The starting design is a 69-residue minibinder against bacterial Mini-ribonuclease 3.

Target sequence: MEEKLIVEDNKDFIGIIRQVLDVKQVDVMSYSPLTLAYIGDDAYDLVIRTYLLGKGNMPVNKLNRMADGLVRAKAQSDMMDVIEPMLDEEEHAVYKRGRNAKSYTKAKNATVADYRRATGFEALMGYLYLQGRYVRMVELIRAGIIERLDADEI

Starting binder: SLSEEERRDAIEFLRGEVRKTEATKERFIVEYNLNPGLAPEEEFEGIIRALERKIARLERRIRELEAMQ

Computed backbone of the complex, before any changes:
């Protein structure tokens, strides 16, 4: 069988990045939880902005406000109420590494609890992005935001 | 050349981007102070510096737009 010699632009974005920029493929689980969250923050933001740009013509500052409502820590934390039960064992382990299990036994500080859940969510997004699992990544995002979109969050 | 309205809209957009990047930086600092196991210290400092460089770039673009007449 003839080998594929041409990089397929729409098949594996992370693979294209690695091949064209000549960087090694690494074990994604070897990245720290914070590094996964760092890249996941950007990857999630790109998905949200791409989605919002596709919804139609509106002023850019309205787009920015809508994006902020979906990417801030509270929103990401709330999304995890829907997303967490959907996760397989490996995905859940990544989320928990980013969430930081060394919290106090009580979550009285809601801002800290939201930050931890948001960091866990972003670590999961970074993991899926670096693995090239874009369909899974976007499916989880859709599930997490669908009720907010149905409520006409503008 | 941008109209005055377009310039003000661009500045408002960029300030939104600054606020978002500052919020991410603040969250990572809070998280790291609570759990230094999230990353080696050098890696954490590198991530914070990257966010700070992004903020500086955005603020420079704001200043350039504000200087336009």
């Amino acid at each position: 069988m003839e080998e594929k010699l041409i990089v397929e632009d729409n098949k594996d974005f992370i693979g294209i990045i690695r091949q064209v920029l000549d960087v090694k493929q690494v074990d994604v689980m070897s990245y720290s939880p914070l590094t996964l969250a760092y890249i996941g923050d950007d990857a999630y933001d790109l998905v949200i902005r791409t989605y919002l740009l596709g919804k139609g013509n509106m002023p850019v500052n309205k787009l920015n406000r809508m994006a902020d409502g979906l990417v801030r820590a509270k929103a990401q934390s709330d999304m995890m109420d829907v997303i967490e039960p959907m996760l397989d064992e490996e995905e859940h382990a990544v989320y928990k590494r980013g969430r930081n299990a060394k919290s106090y036994t009580k979550a009285k500080n809601a801002t800290v609890a939201d930050y931890r859940r948001a960091t866990g969510f972003e670590a999961l997004m970074g993991y899926l992005y670096l693995q090239g699992r874009y369909v899974r990544m976007v499916e989880l995002i859709r599930a997490g935001i669908i009720e907010r979109l149905d409520a006409d969050e503008i | 050349s941008l109209s005055e309205e377009e310039r003000r809209d661009a500045i408002e957009f960029l300030r939104g981007e600054v606020r978002k990047t500052e919020a991410t930086k603040e969250r990572f600092i809070v998280e790291y102070n609570l759990n230094p196991g999230l990353a080696p210290e050098e890696e954490f400092e590198g991530i914070i510096r990257a966010l700070e460089r992004k903020i500086a770039r955005l603020e420079r673009r704001i200043r350039e737009l504000e200087a336009m007449q």

Binder helix 1 lies along the target. Its D9, E12 and F13 meet the target patch around V60, N61 and N64, while its E17, K20 and R27 form salt bridges with target R49, D45 and E122, respectively. Binder F28 joins F44, I47 and L51 of helix 2 in covering target L34 and Y38. The connecting loop reaches target N100 and L34. All structures here are computed, and each outcome is a prediction about binding rather than a measurement. Every round starts from the incumbent, the best design so far.

## Round 1: R27 and A39

With R to I at position 27 and A to Y at position 39, the binder is predicted to bind much less strongly. In helix 1, R27 rests against target Y115 and A118, hydrogen-bonds to T119 and pairs with E122. Isoleucine cannot supply those polar contacts, and tyrosine may crowd the spot where loop residue A39 meets target L34. The variant has no reliable pose, and the two effects cannot be separated.

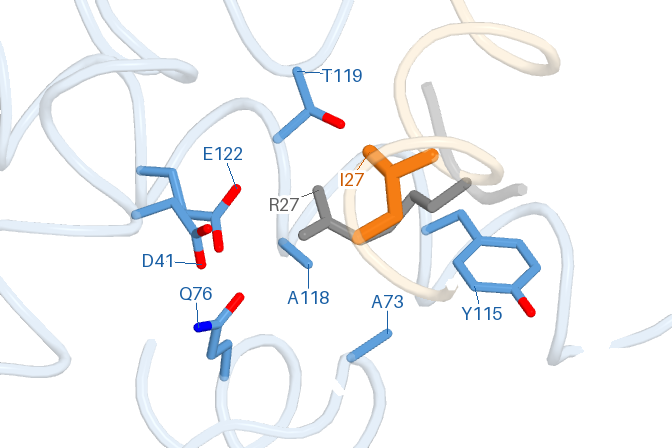
R to I at position 27 near target Y115, T119 and E122, with the old side chain gray, the new one orange and target residues blue. Only one of the repeated predictions is pictured each time, with dashes for its possible hydrogen bonds; the text goes by what most predictions agree on, which may be fewer bonds.

## Round 2: G16 and L51

Given G to H at position 16 and L to W at position 51, predicted binding drops. G16 in helix 1 only grazes target N64, while L51 in helix 2 leans on target Y38. Either larger side chain might crowd the interface, but the modelled placement is too uncertain to tell.

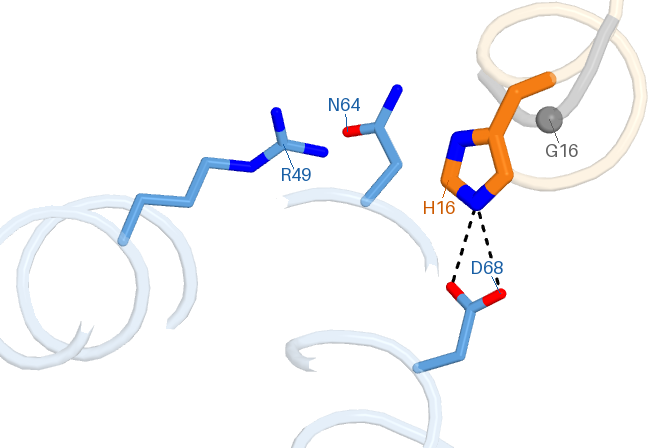
G to H at position 16, with target R49, N64 and D68.

## Round 3: F44

For F to H at position 44, the computed verdict is an impaired binder. F44 in helix 2 lies against target L34. No dependable pose emerges, but the smaller, more polar histidine is plausibly a poorer partner for leucine.

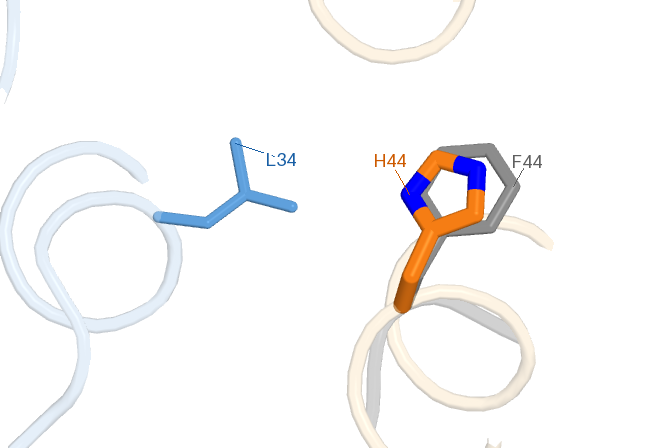
F to H at position 44, beside target L34.

## Round 4: E43

E to M at position 43 is predicted to be strongly affinity-lowering. From helix 2, E43 hydrogen-bonds to target S32 and T35. A carboxylate suits these hydroxyl-bearing residues, and methionine probably cannot replace it, although the variant's own contacts remain unresolved.

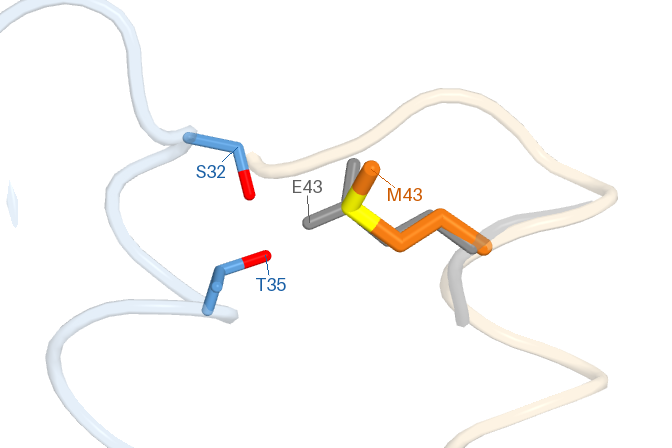
E to M at position 43, with target S32 and T35.

## Round 5: F13 and V30

F to H at position 13 with V to M at position 30 is predicted to reduce affinity relative to the incumbent. Both sit in helix 1, where F13 contacts target V60, N61 and N64, and V30 touches target Y115. Added polarity at one site or added length at the other could be responsible, and there is no trustworthy pose to distinguish them.

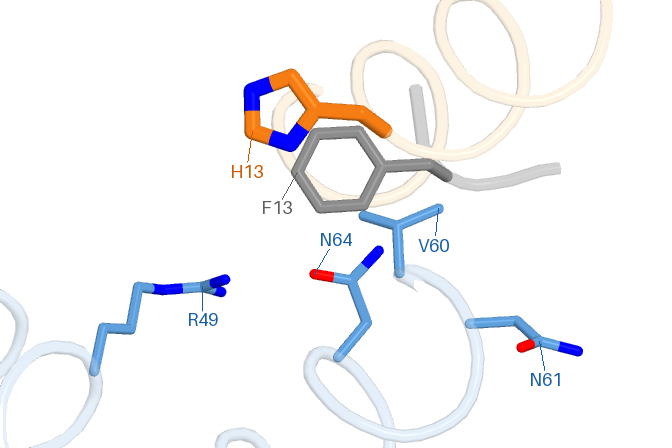
F to H at position 13, near target V60, N61 and N64.

## Round 6: A39

A to V at position 39 appears to compromise modelled binding. This loop alanine sits against target L34. As with tyrosine earlier, the variant cannot be placed reliably, which suggests there is little room beyond a methyl group.

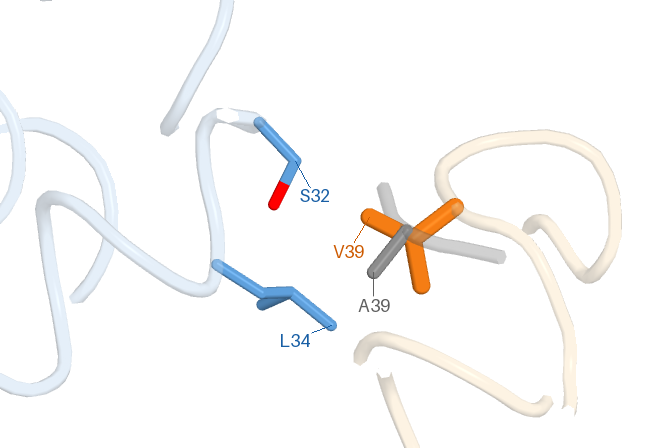
A to V at position 39, with target S32 and L34.

## Round 7: F28

Bearing F to L at position 28, the binder is expected to bind far less strongly. The F28 ring extends from helix 1 across target L34, A37 and Y38. Leucine yields no settled pose despite being hydrophobic, so the ring's breadth and flat shape probably matter.

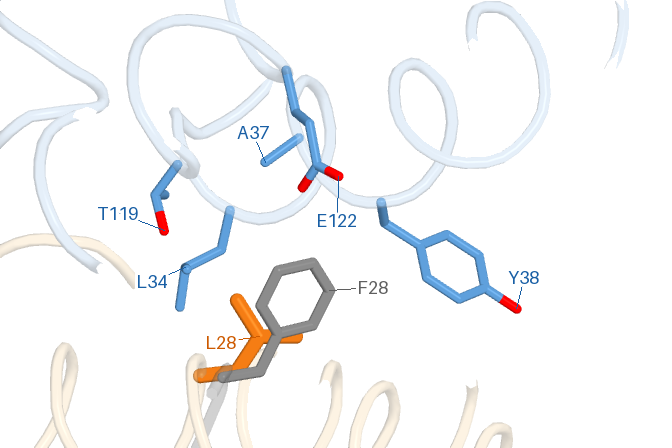
F to L at position 28, with target L34, A37 and Y38.

## Round 8: N35

With N to D at position 35, predicted binding rises. Aspartate keeps this loop position's packing and hydrogen bond with target N100. Its negative charge may suit nearby target K102, but no new contact accounts for the gain. This variant becomes the incumbent.

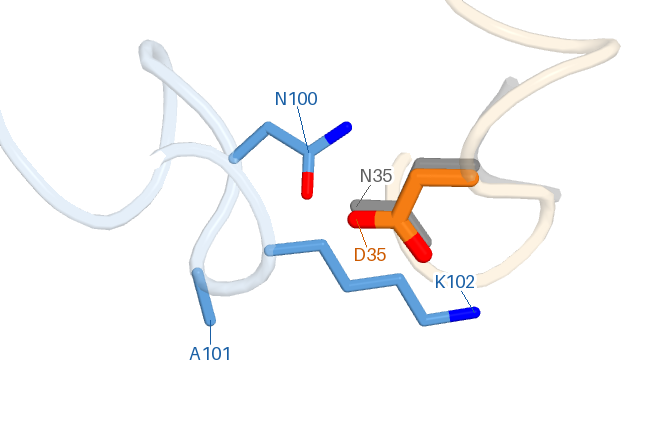
N to D at position 35, with target N100, A101 and K102.

## Round 9: L34

The predicted verdict on L to F at binder position 34 is an impaired binder. At the end of helix 1, leucine only brushes target K102, V112 and R116, whereas phenylalanine lies against K102, Y104 and R116. Meanwhile, binder E31 trades packing against target T119 for R116. That disturbance may outweigh the ring's added contacts.

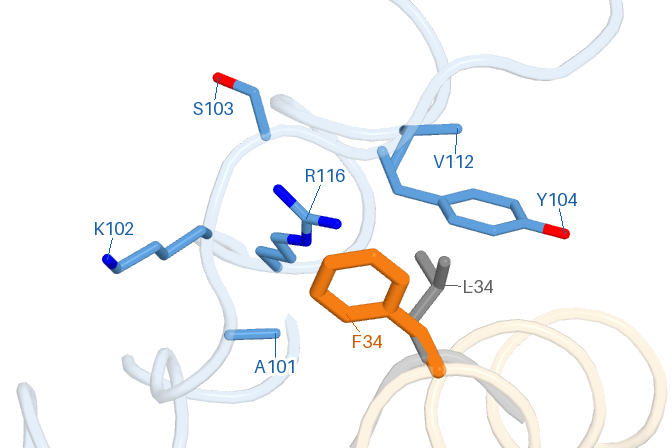
L to F at binder position 34, near target K102, Y104, V112 and R116.

## Round 10: V30

V to M at position 30, now alone, is computed to be affinity-lowering. Methionine keeps target Y115 and also reaches V112. However, binder E31 loses its packing with target Y115 and T119 and a hydrogen bond to T119, gaining only packing with R116. The longer side chain seems to gain contact at its neighbour's expense.

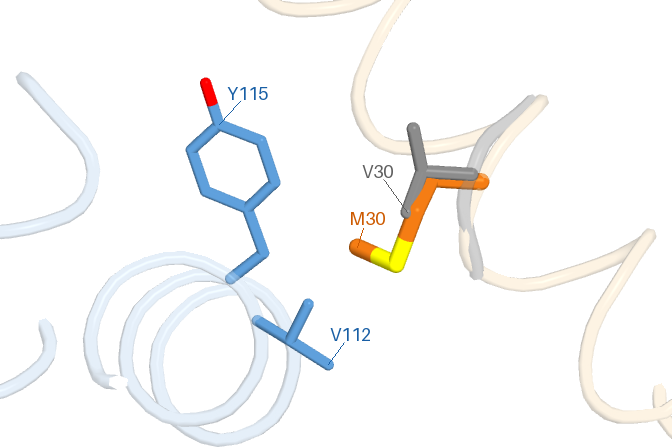
V to M at position 30, with target V112 and Y115.

## Round 11: E5 and E17

E to K at position 5 together with E to D at position 17 is predicted to enhance affinity. Both lie in helix 1. Position 5 has no lasting target contact before or after, and D17 keeps the salt bridge to target R49 with a shorter side chain.

Nearby, binder D9 and E12 gain packing against target V60, and E12 gains a backbone hydrogen bond to target N64. Binder F13 gives up its backbone bond to target N61 and its packing with N64. This stretch of helix may be seated better, though neither substitution can be credited alone. Both join D35 in the incumbent.

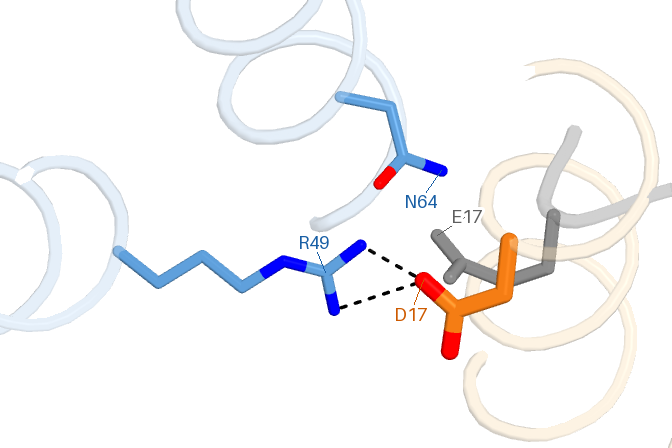
E to D at position 17, with target R49 and N64.

## Round 12: D9 and V30

D to L at position 9 with V to I at position 30 appears to weaken predicted binding. L9 loses the contact D9 makes with target V60, while I30 still touches target Y115. Binder E12 also loses its hold on target V60 and N64, and binder R27 leaves target A118. Together, the substitutions seem to loosen helix 1 against the target.

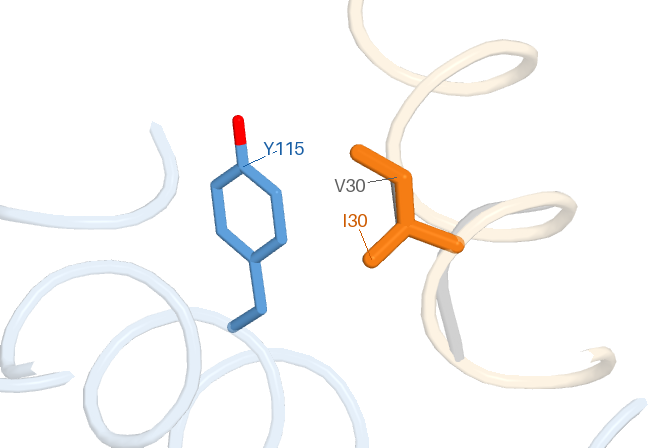
V to I at position 30, beside target Y115.

## Round 13: E31

Carrying E to L at position 31, the binder is predicted to bind more strongly. The helix 1 glutamate rests against target Y115 and T119 and hydrogen-bonds to T119 and the R116 backbone. Leucine forfeits those bonds but nestles against Y115, R116 and T119, while binder R27 loses contact with target A118. Partly burying a charge may cost more than its hydrogen bonds repay. L31 is carried forward.

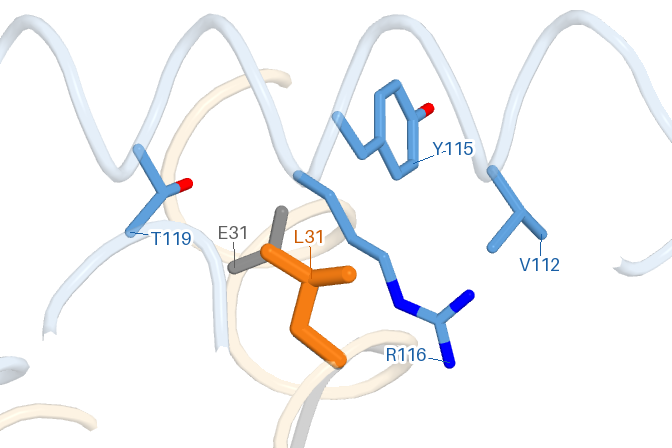
E to L at position 31, with target Y115, R116 and T119.

## Round 14: T24

Given T to H at position 24, computed binding drops. Histidine retains this helix 1 position's hydrogen bond to target D41 and adds packing with Y38 and D41, but binder K20 loses a salt bridge to target D42. The bulkier ring probably disrupts the neighbouring charge pairing.

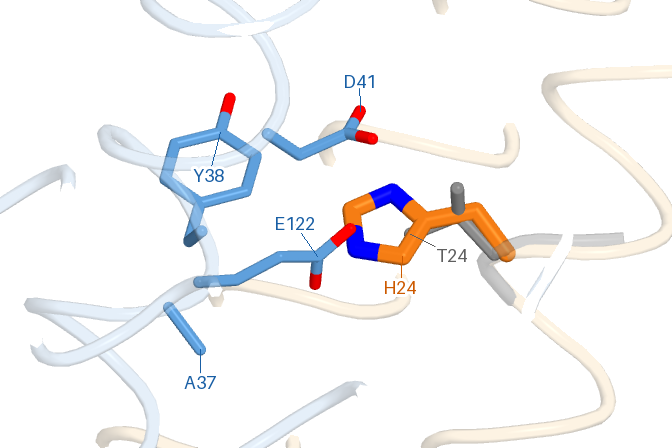
T to H at position 24, near target Y38 and D41.

## Round 15: V30 and L34

For V to A at position 30 with L to Y at position 34, the predicted verdict is a severely impaired binder. These positions still touch target Y115 and V112, respectively, so the contacts do not explain the loss.

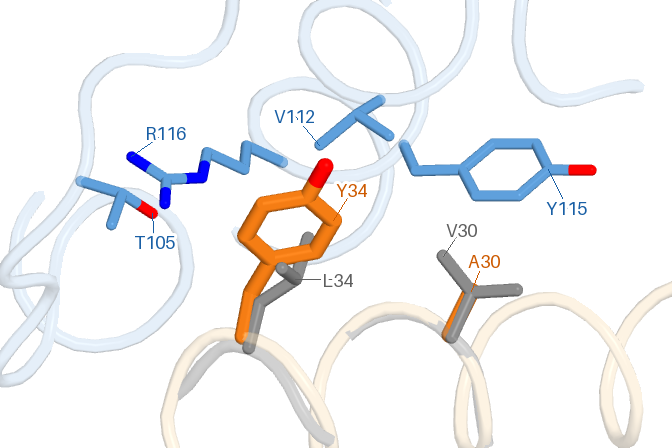
V to A at position 30 and L to Y at position 34, near target V112, Y115 and R116.

## Round 16: L38

L to G at position 38 is modelled as affinity-lowering. The loop loses its backbone-to-backbone hydrogen bond with target L34, binder A39 leaves that same residue, and binder D35 releases target N100. Glycine can in principle form the same backbone bond, so its flexibility is a likely reason the loop disengages.

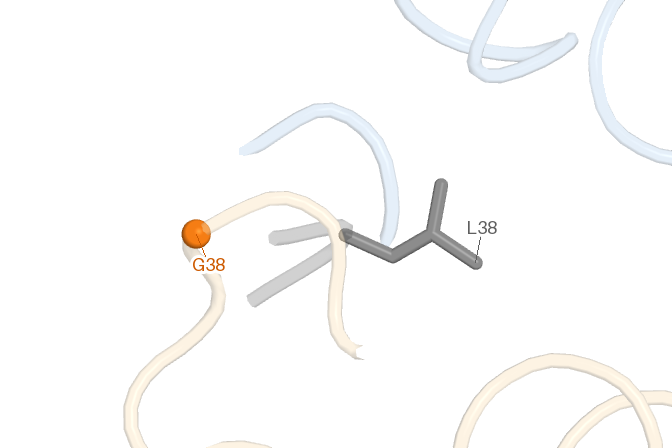
L to G at position 38, with the old binder laid onto the new pose and no target residue close enough to draw.

## Final design

The best design is the round 13 incumbent, predicted to bind far better than the start. It carries E to K at position 5, E to D at position 17, E to L at position 31 and N to D at position 35.

Final binder: SLSEKERRDAIEFLRGDVRKTEATKERFIVLYNLDPGLAPEEEFEGIIRALERKIARLERRIRELEAMQ

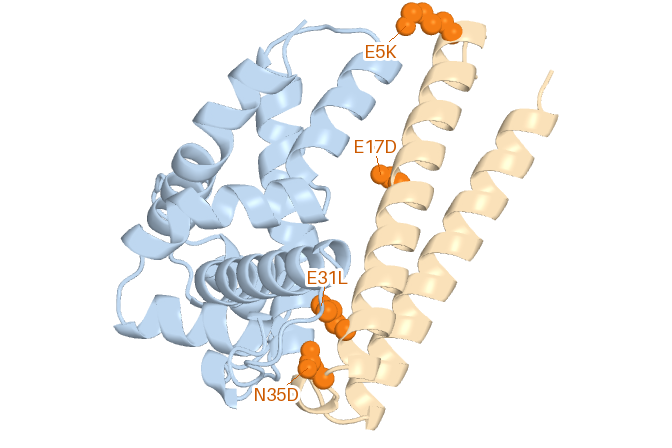
The final complex, with the target pale blue, the binder pale orange and side chains that differ from the start as orange spheres.

## What the target wants

The predictions favor a hydrophobic cover over target L34 and Y38, built from binder F28 and F44, aliphatic I47 and L51, and a small A39. Against the target helix spanning V112 to T119, they favor valine at binder position 30 and leucines at 31 and 34.

Polar contacts surround this packing. Binder E43 engages target S32 and T35, and binder R27 engages target T119 and E122. Aspartates at binder positions 17 and 35 meet target R49 and N100, respectively, while binder K20 and a compact T24 face the acidic patch around target D41.

The predictions disfavor replacing the phenylalanines at binder positions 28 and 44, removing the carboxylate at 43, enlarging 24, 30 or 39, placing an aromatic ring at 34, or putting glycine at 38. Added contact tends to lower predicted binding when a neighbouring residue loses its own.